# Substitutions in a minibinder against an IS200-like transposase

A tyrosine stands out among the lysines and arginines on one helical face of the target, a bacterial transposase IS200-like domain-containing protein. An 89-residue helical minibinder is modelled against this face.

Target sequence: MPSRKVPLVTGEYYHIYNRSQFSLPIFKKDADAKALFKTLIYYTLIKPPRRLSYEKRFNTKNTEVINYADRLVSILAYCIMPNHFHFLLRQEVDDGISTYMQRLTLSFVRYYNIKYNQKGHLFESGFKSVLVESENQLLHVSRYIHLNPSSTKIIEDPLKYKYSSLQYYVHGGEKFPLYFDNILSSKSREHYRNFVYDNLEYQQTLQFIKNQLIDHEI

Starting binder: NIEEAETIFFESFFEFLDAKTDDDPEERELLRRLLIALDDGDLEEATEAYEELYDLMTEQIEDDPDDEELNEAREYFLDAARELLEALQ

Predicted structure:
């Protein structure tokens, strides 16, 4: 299942992506994209918290606070496209990204195969990973991820795409942990929005991403 | 609300999938019927599939009461699915 022969390094940042076999639009339906999104959030913890039904939570006096410090990965950015996804992750424990991706992928494949009464794999063999070596690279990779829906013509305004983290960079309001403070530490939300929409900077981002991907053969 | 009920439904479904070790064809078909009915907004079919799942999983719990982790996951999923169906009405 690993996409690289070199081990992923804890404390480093990676652009993680994969694509459906034969470019099938496995996330085209809202319910199926939502299911993947739920796996993305659910599996960040080393031990995903058990969620009780409303009645059990209400009756148990359970005041346990979710400790997000015990996590496999930190999600900085994401985009779920109809036939592929892109994540910007920091690895928090040894094997964290590989464990996270295995759990996320297996769970979604089981969901999808049950729903559509089928068997087998949905994704190309292993996820791809590209080391992101600097804060400047983090910034440009985040824009690439966030612009993906508009650059592929799924939507004209990428800020309106439901299954992208761009809305939270610009507006805030996320109800789950995203760890993009070091991306925004050099830019306000308004400056980040302008950075994403600047045509000249967009062209620079595409060339920068192409140079990284050439080294790893997408 | 509906969004919260959906979140609990998917999380309970993933917890159930993580806990199970067997593939039961009857259970698999009922899960498929429920998922398709929810996606289509067919609440009558979703309720019917849920009721059949409830009967099956209750029997599974009774047949193997010592598998506490799996049985807890089954109960959680059944509760979450019921709450989602109630929220959607």
């Amino acid at each position: 299942m690993p996409s690289r022969k070199v081990p992923l390094v804890t404390g480093e940042y990676y652009h993680i992506y994969n694509r459906s076999q034969f470019s099938l639009p496995i996330f085209k339906k809202d319910a199926d994209a939502k299911a993947l999104f739920k796996t993305l959030i659910y599996y960040t913890l080393i031990k995903p918290p058990r969620r009780l039904s409303y009645e059990k939570r209400f009756n148990t006096k359970n005041t346990e606070v979710i400790n997000y410090a015990d996590r496999l990965v930190s999600i900085l950015a994401y985009c779920i496209m109809p036939n592929h996804f892109h994540f910007l992750l920091r690895q928090e424990v040894d094997d964290g990204i590989s464990t996270y991706m295995q759990r996320l992928t297996l769970s979604f494949v089981r969901y999808y195969n049950i729903k559509y009464n089928q068997k087998g794999h949905l994704f190309e063999s292993g996820f791809k990973s590209v080391l992101v070596e600097s804060e400047n690279q983090l910034l440009h990779v985040s824009r690439y991820i966030h612009l993906n829906p508009s650059s592929t013509k799924i939507i004209e305004d990428p800020l309106k795409y439901k299954y992208s983290s761009l809305q939270y960079y610009v507006h805030g309001g996320e109800k789950f942990p995203l760890y993009f403070d070091n991306i925004l530490s050099s830019k306000s939300r308004e400056h980040y929005r302008n950075f994403v929409y600047d045509n000249l900077e967009y062209q620079q981002t595409l060339q920068f991403i192409k140079n990284q991907l050439i080294d790893h053969e997408i | 609300n509906i969004e919260e009920a959906e979140t609990i439904f998917f999380e309970s479904f993933f917890e159930f999938l993580d806990a199970k070790t067997d593939d039961d064809p009857e259970e698999r078909e009922l899960l498929r019927r429920l998922l398709i009915a929810l996606d289509d907004g067919d609440l009558e079919e979703a309720t019917e599939a849920y009721e059949e799942l409830y009967d099956l999983m209750t029997e599974q719990i009774e047949d193997d009461p010592d598998d506490e982790e799996l049985n807890e996951a089954r109960e959680y999923f059944l509760d979450a699915a019921r709450e989602l169906l109630e929220a959607l009405q």

That tyrosine is the target's Tyr42. Every structure and binding effect described here is computed, with nothing measured. Each trial is compared with the reference, the best design so far, and its substitutions are discarded unless it comes out ahead. Substitutions always belong to the binder.

## Trial 1: F10V, I36E, E69D

F10V, I36E and E69D together score far below the starting design. Originally, Phe10 in helix 1 lies against the target's Lys34, Ala35, Lys38 and Tyr111, and Ile36 in helix 2 meets target Lys115, while Glu69 has no lasting partner. The variant cannot be placed reliably, perhaps because valine fills too little space and glutamate removes hydrophobic surface.

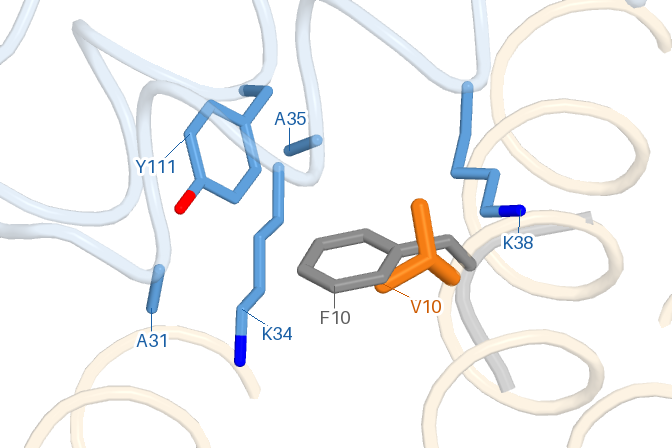
F10V beside target Lys34, Ala35, Lys38 and Tyr111, with the old side chain gray, the new one orange and target residues blue. The close-ups each come from a single predicted structure, whose polar contacts are dashed; the text goes by what most predictions agree on, which may be fewer bonds.

## Trial 2: E6Y, D18R, E75D

With E6Y, D18R and E75D, the design falls far behind in the prediction. In the reference, Glu6 forms a salt bridge with target Lys34, Asp18 hydrogen-bonds to target Tyr43, and Glu75 makes no consistent contact. No dependable pose emerges. Removing two acids and adding arginine probably suits this basic surface poorly.

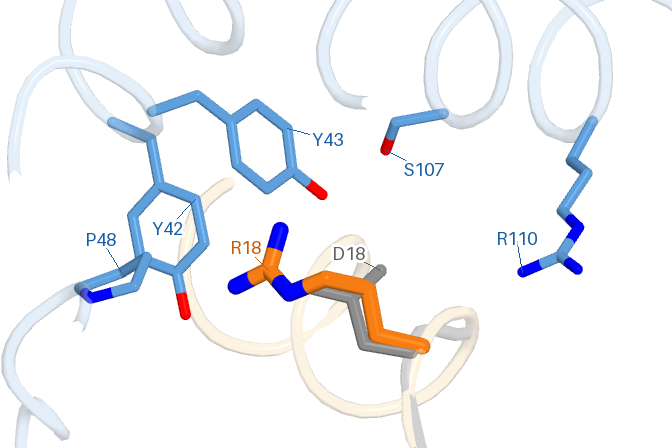
D18R, overlaid on the reference pose, near target Tyr43 and Arg110.

## Trial 3: F10L, F14I

Pairing F10L with F14I scores far below the reference. Phe14 sits one turn from Phe10, resting on the target's Lys38, Thr39 and Tyr42. With both rings replaced by smaller side chains, the binder's placement becomes uncertain, suggesting that too much packing is lost.

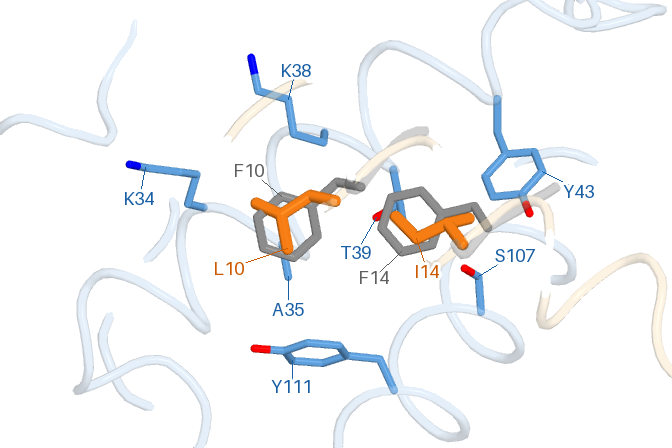
F10L and F14I among target Ala35, Lys38, Thr39 and Tyr111.

## Trial 4: F14I, E69Q

F14I with E69Q comes out behind. Ile14 keeps target Tyr42 but trades Lys38 and Thr39 for Tyr43 and Ser107, and binder Tyr76 loses target Arg51. Position 69 has no regular contact before or after, so the altered packing at 14 is the likelier cause.

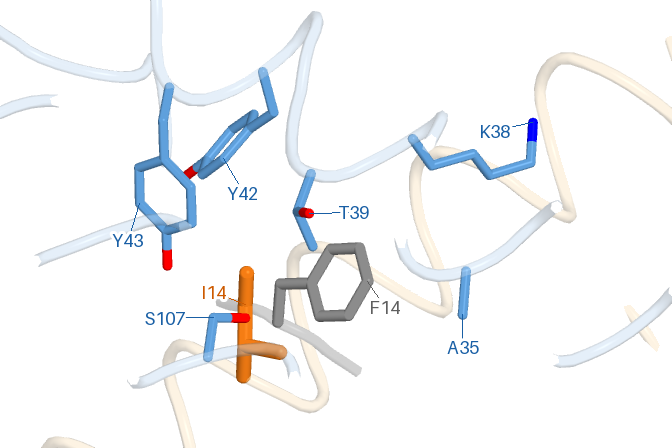
F14I near target Thr39, Tyr42, Tyr43 and Ser107.

## Trial 5: T7D, F14W, Y76F

T7D, F14W and Y76F finish about level with the reference. Asp7 turns threonine's hydrogen bond to target Lys38 into a salt bridge. Trp14 keeps target Thr39 and Tyr42 while exchanging Lys38 for Ser107, and Phe76 still meets target Arg51. The changes may each be neutral, or they may cancel.

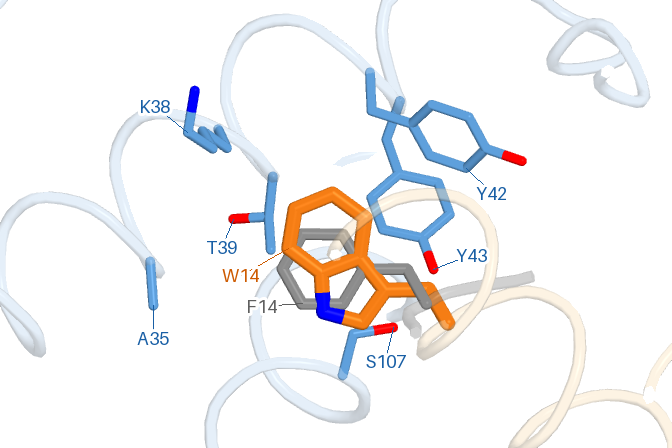
F14W beside target Lys38, Thr39, Tyr42 and Ser107.

## Trial 6: E15S, Y76W

E15S and Y76W come out ahead in the prediction, and both enter the reference. In helix 4, Trp76 covers target Arg50 as well as the Arg51 that tyrosine reached. Position 15 only grazes the target either way. A broad indole ring pairs well with arginine, which plausibly explains the gain, although neither substitution is tested alone.

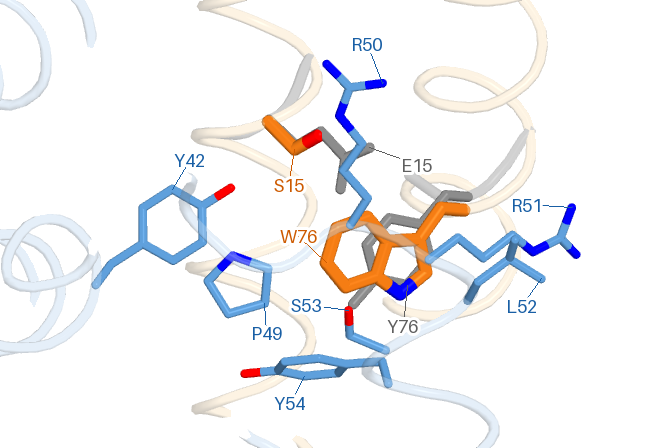
Y76W and E15S near target Tyr42, Arg50 and Arg51.

## Trial 7: E4Q, F14I, S15P

The variant carrying E4Q, F14I and S15P scores far below the new reference. Gln4 adds a hydrogen bond to target Tyr54, and Pro15 rests on target Tyr42 and Arg50. However, Ile14 gives up target Thr39, and binder Asp18 loses target Tyr43. Proline cannot donate a backbone hydrogen bond, so it may distort helix 1 enough to outweigh the new contacts.

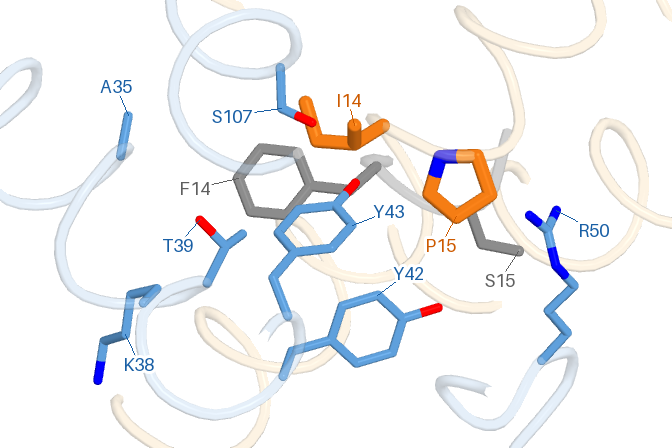
F14I and S15P beside target Thr39, Tyr42, Tyr43 and Arg50.

## Trial 8: E4L, E11K, E69S

E4L, E11K and E69S leave the design far behind. In the reference, Glu4 touches target Phe58, while Glu11 and Glu69 form salt bridges with target Arg57 and Arg50, respectively. The variant has no trustworthy pose, possibly because losing three acids and gaining a lysine erodes the charge match.

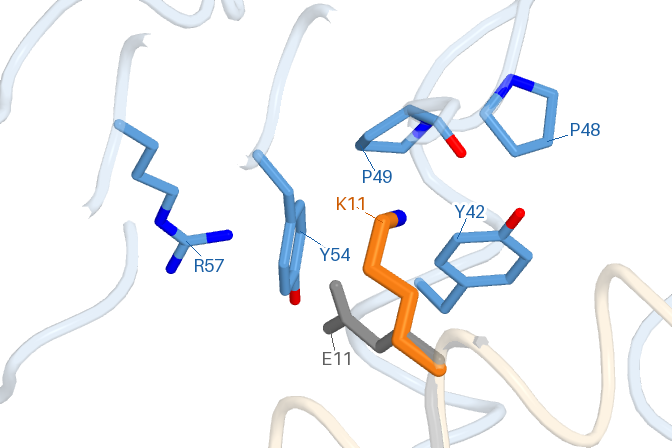
E11K, overlaid on the reference pose, near target Tyr42, Tyr54 and Arg57.

## Trial 9: E6K, E72S, W76M

Combining E6K, E72S and W76M scores far below the reference. Glu6 pairs with target Lys34 beforehand, and Glu72 and Trp76 both lie against target Arg51. The new complex is too uncertain to read, but repulsion at position 6 and thinner packing along helix 4 are reasonable suspects.

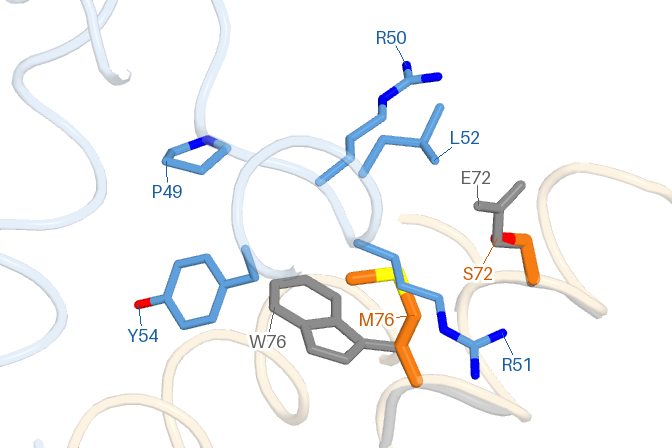
W76M and E72S, overlaid on the reference pose, near target Arg50 and Arg51.

## Trial 10: F14L, R32G, L35D

F14L, R32G and L35D come out far behind. In the reference, Phe14 meets target Thr39 and Tyr43, Arg32 lies along target Ile114, Lys115 and Asn117, and Leu35 covers target Tyr111 and Lys115. No convincing arrangement replaces this one. Glycine may loosen helix 2, and aspartate would put a charge where leucine packs.

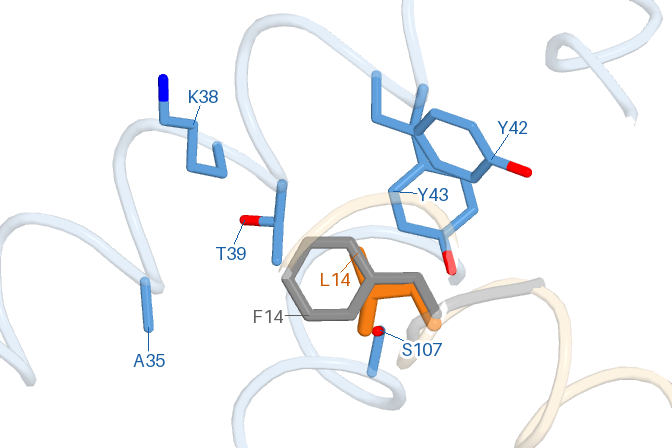
F14L, overlaid on the reference pose, near target Thr39, Tyr42 and Tyr43.

## Trial 11: F14W, L17V, W76F

With F14W, L17V and W76F, the design scores far below the reference. Val17 still touches target Arg110 but lacks Leu17's backbone hydrogen bond to it. Phe76 loses target Arg50, and Trp14 leaves target Tyr43. Since Trp14 and Phe76 are tolerated in trial 5, suspicion falls on valine, a poor helix former, and on surrendering Trp76.

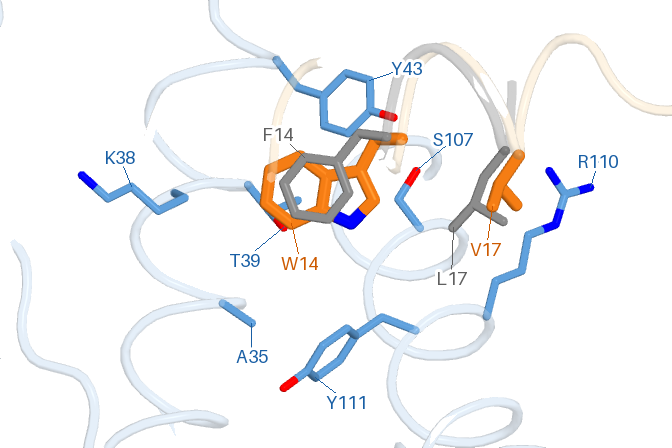
F14W and L17V near target Thr39, Tyr43, Ser107 and Arg110.

## Trial 12: T7D, F10W, E11N

T7D, F10W and E11N score above the reference, and all three are carried forward. Asp7 again replaces a hydrogen bond with a salt bridge to target Lys38. Trp10 keeps target Ala35 and Lys38 and exchanges Lys34 for Tyr111. Asn11 stays on target Tyr42 but forfeits the salt bridge to Arg57. The larger ring may fill its site better, though the gain belongs to the set.

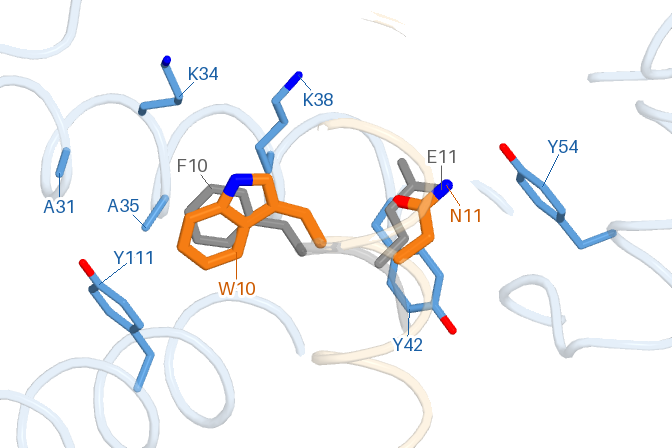
F10W and E11N among target Ala35, Lys38, Tyr42 and Tyr111.

## Trial 13: F14Y, S15L, E69Q

F14Y, S15L and E69Q fall far behind the updated reference. Tyr14 hydrogen-bonds to the backbone of target Ala35 but loses Lys38 and Tyr43. Leu15 settles against target Arg50, whose salt bridge to position 69 disappears. Accommodating the hydroxyl and losing that charge pair may cost more than the new contacts return.

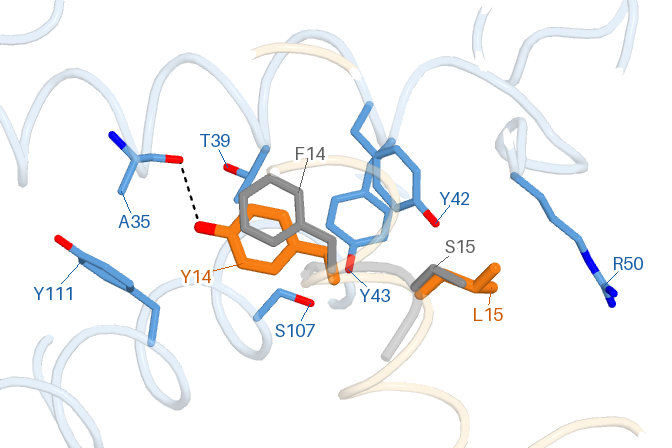
F14Y and S15L near target Ala35, Thr39, Tyr42 and Arg50.

## Trial 14: R32Y, E69Q

R32Y plus E69Q scores below the reference. Tyr32 retains target Lys115 and Asn117 but misses Ile114, and Gln69 touches target Arg50 without glutamate's salt bridge. Either loss could account for the decline.

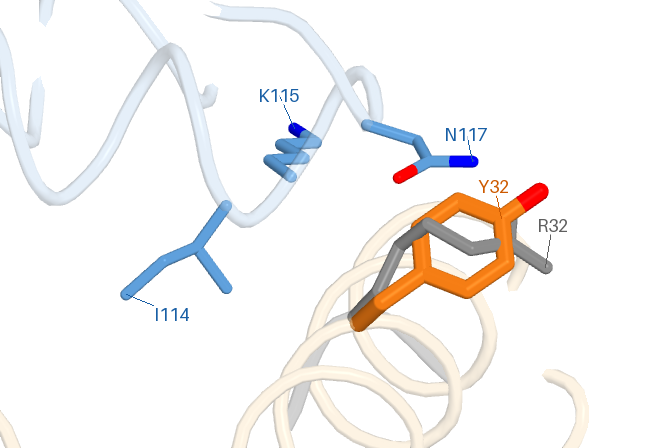
R32Y beside target Ile114, Lys115 and Asn117.

## Trial 15: N11D, F14L, I36G

N11D, F14L and I36G roughly tie with the reference. Asp11 adds a hydrogen bond to target Tyr54, Leu14 keeps all of phenylalanine's partners except target Tyr43, and Gly36 lets go of target Lys115. Leucine's acceptance here suggests that the helix 2 substitutions drive the drop in trial 10.

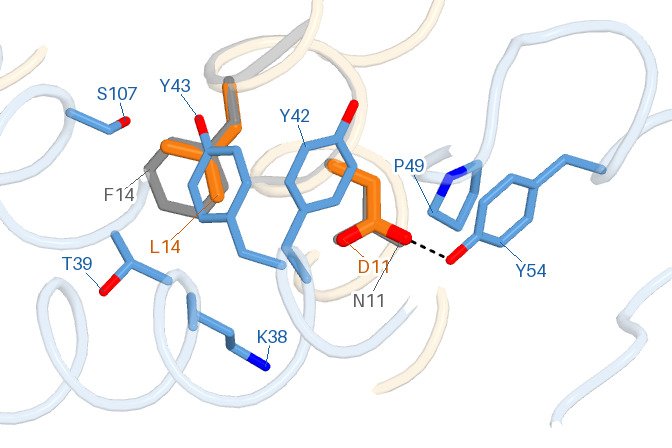
F14L and N11D near target Lys38, Thr39, Tyr42 and Tyr54.

## Trial 16: D39S, E75K

D39S and E75K come out far behind in the prediction. Asp39 forms salt bridges with target Lys29 and Lys115, whereas Ser39 manages only a hydrogen bond to Lys115. Glu75 merely brushes target Arg51, and Lys75 finds no partner. The lost bridges probably matter most, though added positive charge may contribute.

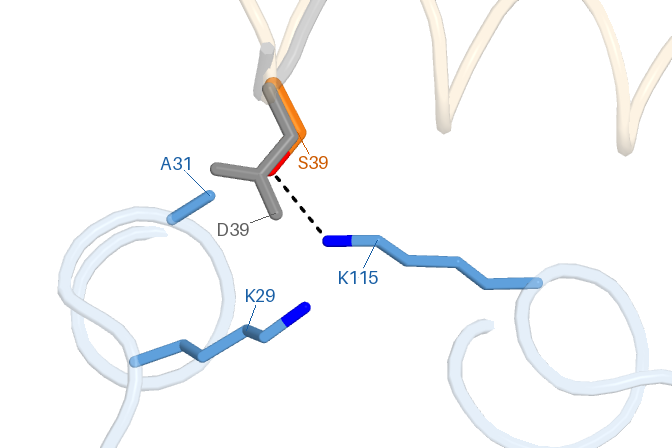
D39S near target Lys29, Ala31 and Lys115.

## The final design: T7D, F10W, E11N, E15S, Y76W

The best design is the one from trial 12, which retains the substitutions from trial 6. It scores far above the start, and its interface is predicted with confidence.

Final binder: NIEEAEDIFWNSFFSFLDAKTDDDPEERELLRRLLIALDDGDLEEATEAYEELYDLMTEQIEDDPDDEELNEAREWFLDAARELLEALQ

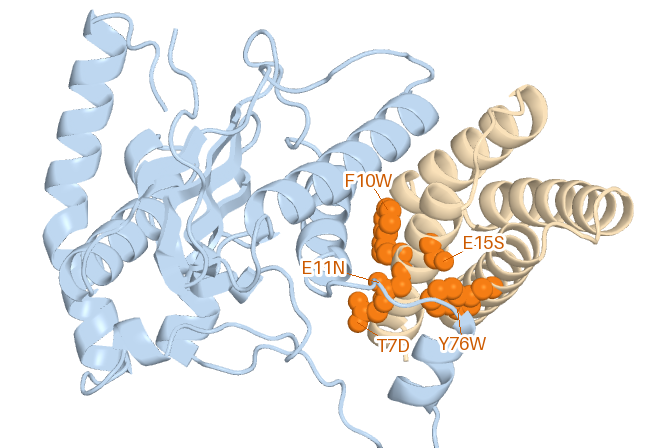
The final complex, with the target pale blue, the binder pale orange and side chains that differ from the start as orange spheres.

## What this target wants from a binder

The predictions favor large hydrophobic side chains bordered by acids. On helix 1, Trp10 covers the target's Ala35, Lys38 and Tyr111, and Phe14 covers its Lys38, Thr39, Tyr42 and Tyr43. Leucine or tryptophan at 14 can be tolerated, while every variant with isoleucine or tyrosine there falls behind. Binder Leu17 and Asp18 engage target Arg110 and Tyr43, respectively. On helix 2, Arg32 and Leu35 lie along the target's Tyr111 to Asn117 stretch, and on helix 4, Trp76 spans its Arg50, Arg51 and Tyr54.

Around these positions, the favored design pairs binder acids with target bases: Glu6 with Lys34, Asp7 with Lys38, Asp39 with Lys29 and Lys115, and Glu69 with Arg50. The predictions disfavor combinations that shrink position 10, swap interface acids for basic residues, or put proline at 15 or glycine at 32. Because every trial changes several residues, each single-position preference remains an inference.